The target was the protein with UniProt accession Q9K998.

Target sequence: MAKEPLIRVLLIEDDPMVQEVNRMFVEKLSGFTIVGTTATGEEGMVKTRELQPDLILLDIFMPKQDGLSFIKQIREQYIDVDIIAVTAANDTKTIKTLLRYGVMDYLVKPFTFERLKAALTQYEEMFRKMQKEAELSQDSLDEMIKQKQAQANMDDLPKGLHAHTLQQVIERLEELDEPKSAEEIGRDVGLARVTVRRYLNYLESVGQVEMDLTYGSIGRPIQTYKLKQG

Starting minibinder sequence: TPELEDLIDRLEKMIDLLEEKLERAEKNPDDPEEVKSMLWVIQHLASHIRLLLEEAKSGDPEAVQRLKDLVERIRDLIKKIKELAKRKGDPEAIRLLQKIEKLLSEIQRELQKMEQS

Computed backbone of the complex, before any changes:
């Protein structure tokens, strides 16, 4: 039986002791491998281009280095890499900026290993689903939606989603004549593609949005979205 | 197991470095960011120890004893850092200390349950 490919992780952390602690945590998780570590955002940019990681674990509060500038550069240069950020709990401005730049999750200091493991496990589930998107049928998607809806009673709105932004995405979906991709919807509402995809995934999970596979290129289906009709 | 022993060895090395760093900080206690950095590392180390205790409890009493010893070294570090943080009056450091002390108390209760079973 073929093994799933490991998720390639870059660690960006300026404190070498914290860096080693986080390395130990990630190494315990069987679906992940660390391909590099850096202490600065500048080195992080270089290593991101060289190593092409799937995921960056980024400490925003590097006193000597600005982690928010790193995320901004990644998104402005359209580098398609997923980011899990570490941030302080009480910094509302920082959280709003992270949401606009489409981080996959954020960890509020101080956090436990259990919280980090939960974030990485959730990321791995999503990563594996995306690898299989070309083989998804409508029946398989319906079954995944039913499982998500059975768990939806734990939170009103998933971590990292805002009601105002959710409403913007819903309003754009209401305007569509035909299904559109997350990239197209994101351009229309001024949101990063990864941000819009998180909102669309939520809307799909609660039964408000239909996802369909559309052949927009040779042999590779594109996920398109529209509101469910009544 | 050899992987568990390696992780415990790495935790011991990190605590050794923290003890050295704290000795310097006690002699030159002018950097409040250094105190907070040590507390953040300590919080992560305590979380690692808790996880490894759960892994070791069913069949590795030597690993459990080594992890207990590391918890005690962390308690000693916290006592010393608490004195530094009180002299500076840094409210962020004091809040971190309180969270770490709660975590250490939880670990101690879990260790007591292991001894009673």
């Amino acid at each position: 039986m073929a093994k799933e490919p490991l998720i390639r992780v870059l660690l960006i952390e300026d404190d070498p002791m914290v860096q080693e602690v986080n390395r130990m945590f990630v190494e315990k998780l069987s679906g992940f491998t660390i391909v590099g570590t850096t202490a600065t955002g500048e080195e992080g940019m270089v290593k991101t281009r060289e190593l092409q990681p799937d995921l960056i674990l980024l400490d925003i509060f590097m006193p000597k280095q600005d982690g928010l500038s790193f995320i901004k550069q990644i998104r402005e240069q359209y580098i398609d890499v997923d980011i899990i950020a570490v941030t302080a709990a009480n910094d509302t401005k920082t959280i709003k900026t992270l949401l606009r730049y489409g981080v996959m999750d954020y960890l509020v200091k101080p956090f436990t290993f259990e919280r980090l493991k939960a974030a990485l496990t959730q990321y791995e589930e999503m990563f594996r689903k995306m690898q299989k998107e070309a083989e998804l049928s409508q029946d398989s998607l319906d079954e995944m939606i039913k499982q998500k809806q059975a768990q939806a009673n734990m939170d009103d709105l998933p971590k990292g989603l805002h009601a105002h932004t959710l409403q913007q995405v819903i309003e754009r979906l209401e305007e569509l004549d035909e299904p559109k991709s997350a990239e197209e919807i994101g351009r229309d509402v001024g949101l990063a593609r990864v941000t819009v995809r998180r909102y669309l995934n939520y809307l799909e999970s609660v039964g408000q949005v239909e996802m369909d596979l559309t052949y927009g290129s040779i042999g590779r289906p594109i996920q398109t979205y529209k509101l469910k009709q009544g | 197991t050899p992987e568990l022993e390696d992780l415990i060895d790495r935790l011991e090395k990190m605590i050794d470095l923290l003890e050295e760093k704290l000795e310097r900080a006690e002699k030159n206690p002018d950097d409040p960011e250094e105190v907070k950095s040590m507390l953040w590392v300590i919080q992560h180390l305590a979380s690692h120890i808790r996880l490894l205790l759960e892994e070791a409890k069913s069949g590795d009493p030597e690993a459990v004893q080594r992890l207990k010893d590391l918890v005690e070294r962390i308690r000693d570090l916290i006592k010393k850092i608490k004195e530094l943080a009180k002299r500076k009056g840094d409210p962020e450091a004091i809040r971190l200390l309180q969270k770490i002390e709660k975590l250490l108390s939880e670990i101690q209760r879990e260790l007591q349950k292991m001894e009673q079973s």

All structures and binding outcomes described here came from computation, and none was measured in an experiment.

## Mutant 1: His44→Ile

His44, on helix 2 of the binder, lay against Val21 and Phe111 of the target and was replaced by isoleucine. Predicted binding was essentially unchanged, and the starting design remained the parent, the design on which the next mutation was made. The mutant could not be placed reliably on the target, so its contacts offered no explanation.

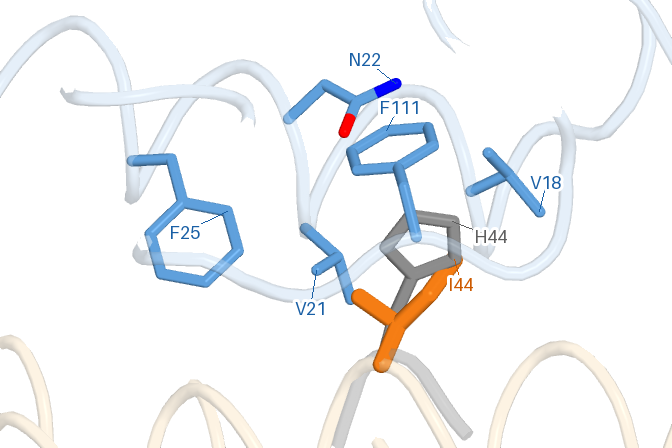
His44→Ile is shown near target Val21, Phe25 and Phe111, with the old side chain in gray, the new one in orange and the target's residues in blue. Each close-up shows one of several predicted models, with close polar atoms joined by dashes; the description keeps to bonds found in a majority of the models.

## Mutant 2: Arg10→Asn

On binder helix 1, Arg10 formed salt bridges with target Glu20 and Glu27 and rested on Met24, although it also lay near the like charge of target Arg23. With asparagine in its place, the design ranked worse, and arginine was kept. The modelled complex was too uncertain to interpret, but a short, neutral amide cannot form salt bridges, and their loss was a plausible cause.

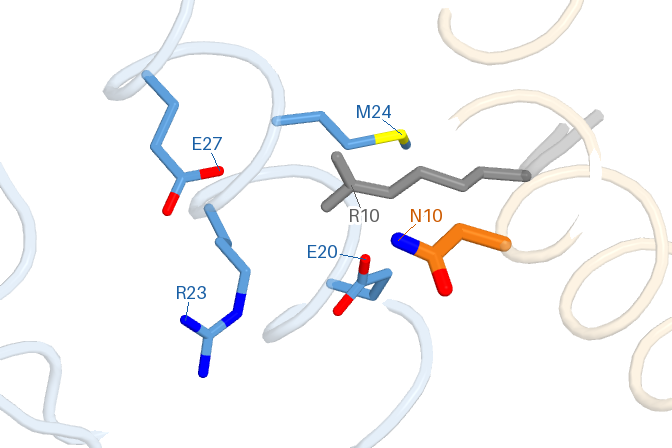
Arg10→Asn is shown with target Glu20, Arg23, Met24 and Glu27.

## Mutant 3: His44→Met

Methionine was next substituted for the binder's His44, the neighbor of target Val21 and Phe111. Predicted binding was stronger, and this mutant became the parent. Met44 preserved those contacts and also reached target Phe25. Because isoleucine had brought no gain, hydrophobicity alone seemed insufficient. The longer, flexible methionine probably fitted between the nonpolar side chains in a way that a residue branched close to the backbone could not.

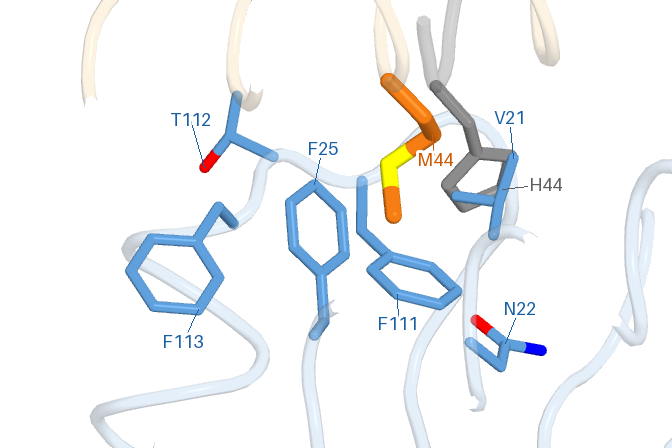
His44→Met is shown among target Val21, Phe25, Phe111 and Phe113.

## Mutant 4: Leu51→Trp

Further along binder helix 2, Leu51 touched target Phe113 in the parent. Exchanging it for tryptophan was expected neither to help nor to hurt, and leucine stayed. The indole ring met target Lys28 and Leu29 as well as Phe113, and contacts appeared elsewhere, including one between binder Met44 and target Phe113. This wider footprint did not translate into a better ranking, for reasons the contacts left unclear.

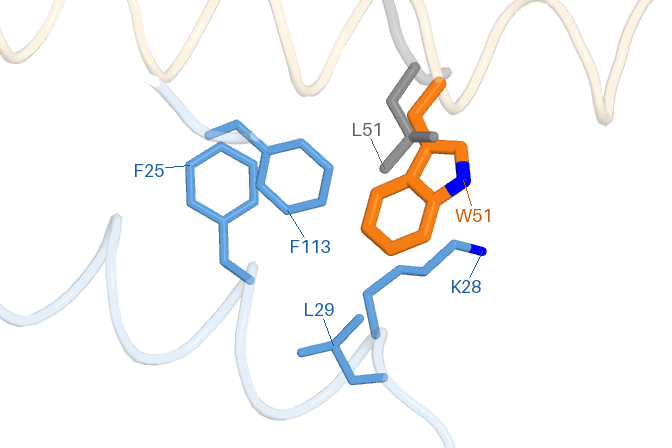
Leu51→Trp is shown beside target Phe25, Lys28, Leu29 and Phe113.

## Mutant 5: Leu11→Met

Leu11 of binder helix 1, which leaned on target Met24, was changed to methionine. The mutant ranked about level with the parent and was not carried forward. Met11 only grazed Met24, and binder His48 lost its contact with that residue, while binder Leu7 gained target Lys28 and binder Val41 gained target Val18 and Val21. These small rearrangements may have offset one another.

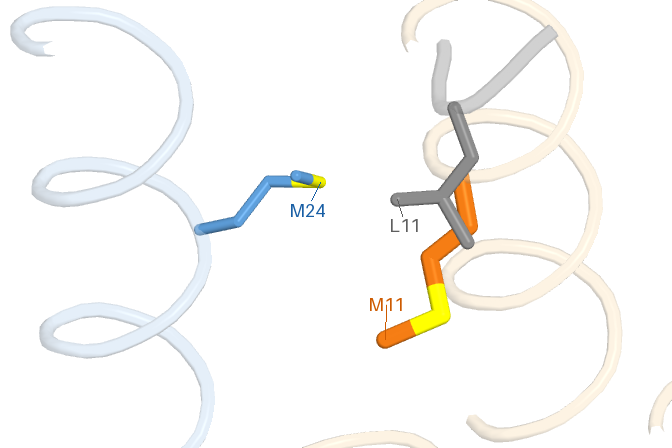
Leu11→Met is shown next to target Met24.

## Mutant 6: Leu51→Tyr

The binder's Leu51, still resting against target Phe113, was this time replaced by tyrosine. The mutation was predicted to improve binding and passed into the parent. Tyr51 lay against target Lys28 and Phe113 and formed a hydrogen bond with Lys117. Among other adjustments, binder Ser47 came into contact with target Thr112.

Tryptophan had also offered an aromatic surface, without benefit. Tyrosine may have suited the site because its smaller ring could cover nonpolar atoms while presenting a hydroxyl group to the nearby lysine.

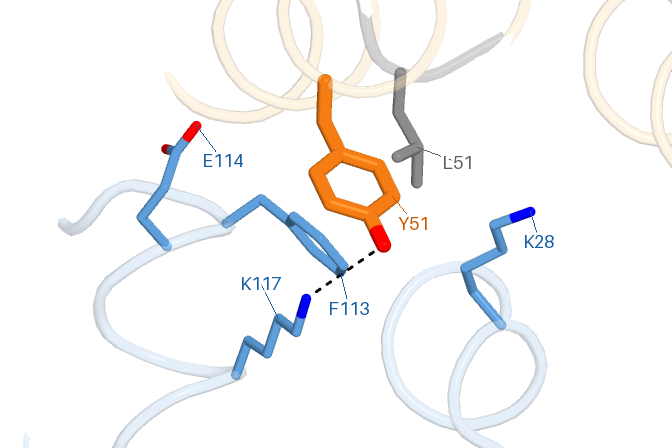
Leu51→Tyr is shown with target Lys28, Phe113, Glu114 and Lys117.

## Mutant 7: His48→Val

His48, on binder helix 2, sat against a hydrophobic patch formed by target Met24, Phe25 and Phe113. Mutation to valine left predicted affinity about where it had been, so the parent was retained. Val48 reached only Phe25, and the binder's Leu11 and Leu45 lost touch with target Met24 and Val21, respectively. Any advantage from removing a polar ring was perhaps cancelled by poorer filling of the space.

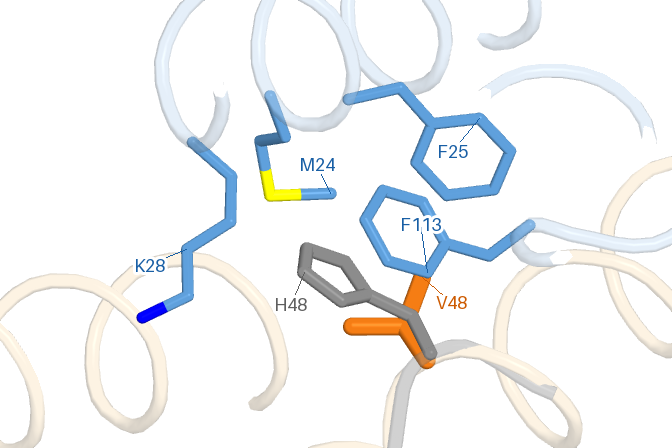
His48→Val is shown facing target Met24, Phe25, Lys28 and Phe113.

## Mutant 8: His48→Leu

Leucine then took the place of the same binder histidine, amid target Met24, Phe25 and Phe113. Predicted binding was far stronger, making this mutant the new parent. Leu48 remained in contact with both phenylalanines, and although it did not reach target Met24, binder Leu7 now did.

The comparison with valine suggested that both polarity and size mattered. Burying histidine strips water from its ring nitrogens, a cost that nonpolar neighbors repay poorly. Valine and leucine both avoid that cost, but only leucine, longer by one carbon, spanned the two aromatic rings.

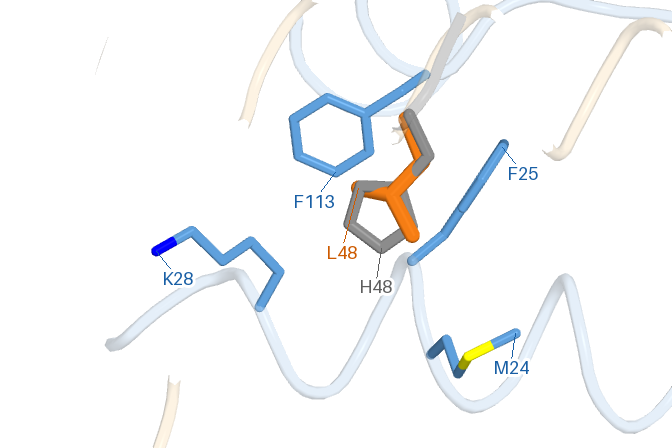
His48→Leu is shown with target Met24, Phe25, Lys28 and Phe113.

## Mutant 9: Arg10→Gln and Gln43→Val

Two binder residues changed together. Arg10, which paired with target Glu20 and Glu27 and touched Met24, became glutamine, while Gln43 on helix 2, which touched target Pro110, became valine. The double mutant ranked much as the parent did, and neither mutation was kept.

Gln10 retained the Met24 contact without the salt bridges, and Val43 still met Pro110. Elsewhere, binder Arg50 formed a salt bridge with target Glu114, and binder Lys21 reached target Met17. Such gains may have compensated for the lost charge pairs, but the effects of the two mutations could not be separated.

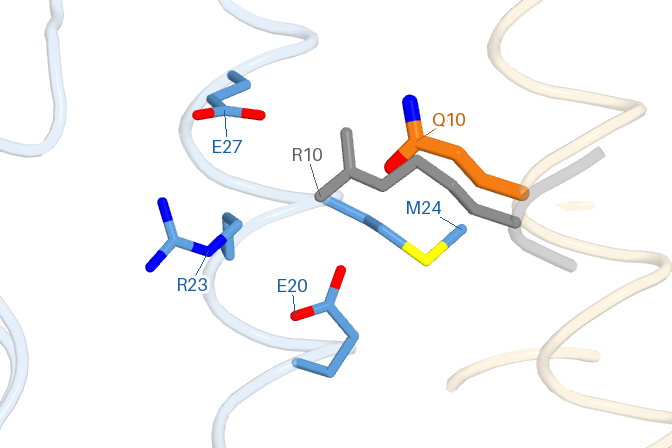
Arg10→Gln is shown near target Glu20, Arg23, Met24 and Glu27.

## Mutant 10: Leu45→Ile

Leu45 of binder helix 2, in contact with target Val21, was swapped for its isomer isoleucine. No appreciable change in binding was predicted, and the parent stood. Ile45 touched the same valine, which suggested that this nonpolar contact was insensitive to where the side chain branched.

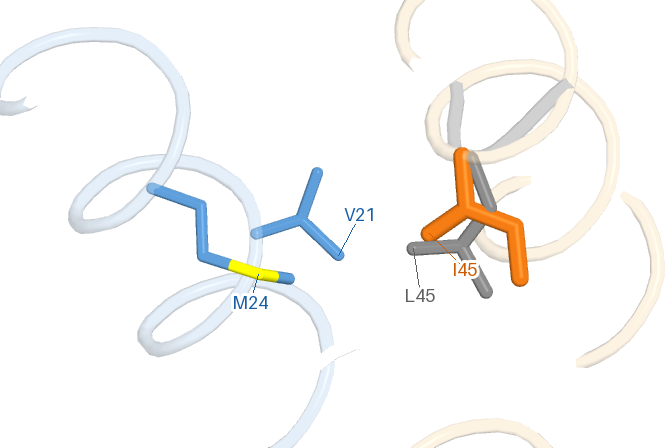
Leu45→Ile is shown beside target Val21 and Met24.

## Mutant 11: Gln43→His and Ser47→Arg

On binder helix 2, Gln43 lay against target Pro110, while Ser47 touched target Thr112 and made a hydrogen bond to the backbone of Phe113. They were replaced by histidine and arginine, respectively. Predicted affinity was far lower, and the pair was discarded.

The binder shifted on the target. Arg47 formed a salt bridge with target Glu114 in place of the serine's interactions, and His43 made no consistent contact. On helix 1, binder Leu7 and Arg10 both parted from target Met24. New interactions, including a salt bridge from binder Lys21 to target Asp15, did not make up the difference. A bulky arginine may have been unable to fit where serine approached the target backbone, although neither mutation was tested alone.

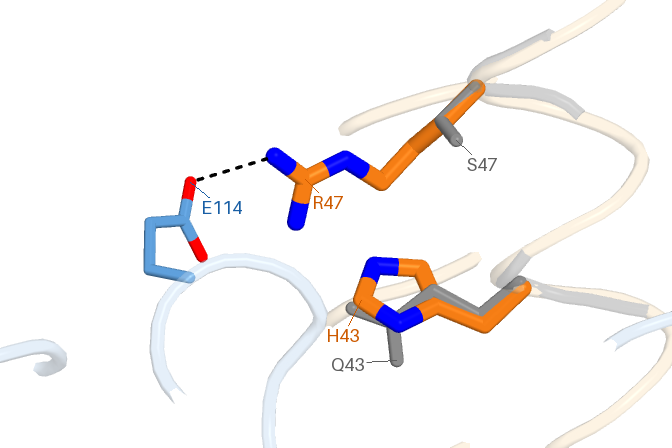
Ser47→Arg and Gln43→His are shown with target Glu114, with the old binder laid onto the new pose.

## Mutant 12: Ser37→Arg and Gln43→Tyr

Arginine replaced Ser37 of binder helix 2, a hydrogen-bond partner of target Asp15, and tyrosine replaced binder Gln43 beside target Pro110. Together the mutations were expected to help, and both entered the parent.

Arg37 made a salt bridge with Asp15, while Tyr43 extended along the target loop over Pro110, Phe111 and Thr112. Binder Arg50 also paired with target Glu114, and binder Lys21 met target Met17. Charge pairing, broader coverage of the loop or both could have accounted for the gain.

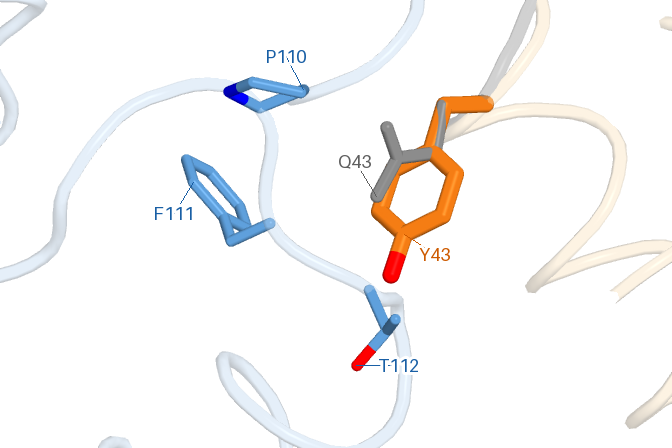
Gln43→Tyr is shown against target Pro110, Phe111 and Thr112.

## Mutant 13: Leu96→Tyr

Leu96 reached target Pro110 from binder helix 4 and was mutated to tyrosine. Predicted binding was neither clearly stronger nor weaker, so leucine was retained. Tyr96 touched the same proline and found no further partner, while binder Leu7 lost its contact with target Lys28. The larger ring apparently added little at this position.

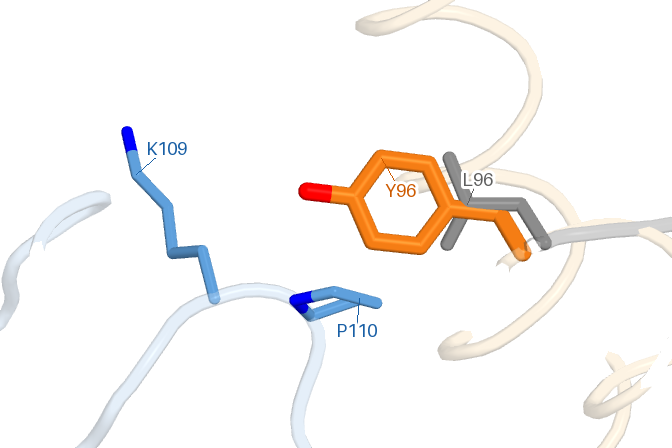
Leu96→Tyr is shown near target Lys109 and Pro110.

## Mutant 14: Tyr43→Thr

The binder's Tyr43, spread over target Pro110, Phe111 and Thr112, was exchanged for the much smaller threonine. The mutant ranked about the same, and the parent kept its tyrosine. Thr43 touched only Pro110, and the salt bridge between binder Arg50 and target Glu114 disappeared. Neither that bridge nor the broad loop contact therefore seemed essential. This hinted that Arg37 had contributed to the gain in mutant 12, although Ser37→Arg was never examined on its own.

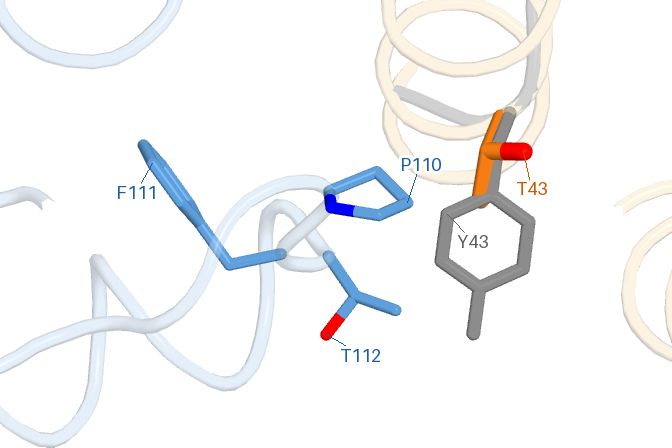
Tyr43→Thr is shown with target Pro110, Phe111 and Thr112.

## The final design

The best design overall was mutant 12, which carried Ser37→Arg, Gln43→Tyr, His44→Met, His48→Leu and Leu51→Tyr. It ranked far better than the starting design, and its interface was predicted with confidence.

Final sequence: TPELEDLIDRLEKMIDLLEEKLERAEKNPDDPEEVKRMLWVIYMLASLIRYLLEEAKSGDPEAVQRLKDLVERIRDLIKKIKELAKRKGDPEAIRLLQKIEKLLSEIQRELQKMEQS

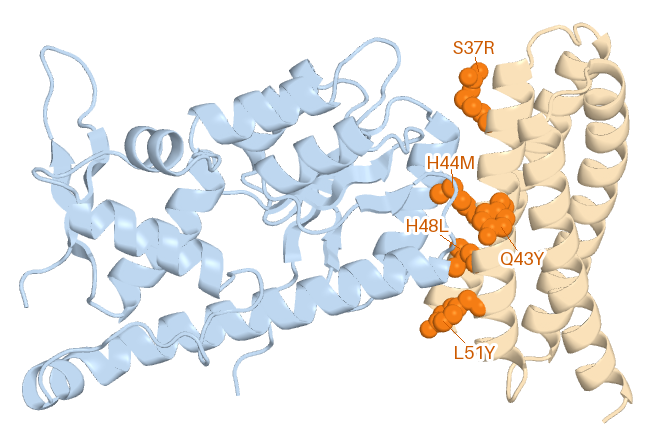
The whole final complex is shown with the target in pale blue, the binder in pale orange and the side chains that differ from the start as orange spheres.

## What the target wants from a binder

The predictions favored a binder whose helix 2 covered the hydrophobic surface of target Val21, Phe25, Phe111 and Phe113 with nonpolar side chains of sufficient reach. Leucine at binder position 48 gave the largest gain, and methionine suited position 44, whereas β-branched valine and isoleucine, respectively, did no better than histidine. At position 51, tyrosine was preferred to leucine or tryptophan. It lay against target Lys28, Phe113 and Lys117 in the final model, although its earlier hydrogen bond was no longer evident.

Around this core, the favored design matched the target's charges: binder Arg10 with Glu20 and Glu27, binder Arg37 with Asp15, and the unvaried binder Glu55 with Lys28. Binder Leu7, Leu11, Met14 and Leu18 on helix 1 together covered target Met17 and Met24. Positions 11, 45 and 96 of the binder tolerated the replacements tried, and position 43 accepted threonine about as well as tyrosine.

The predictions argued against shortening binder Arg10 to asparagine and, less certainly because another mutation accompanied it, against replacing the small, hydrogen-bonding Ser47 with a bulky residue. Extra contacts or a new salt bridge did not guarantee higher predicted affinity, which appeared to depend more on matching each side chain's length, shape and polarity to its site.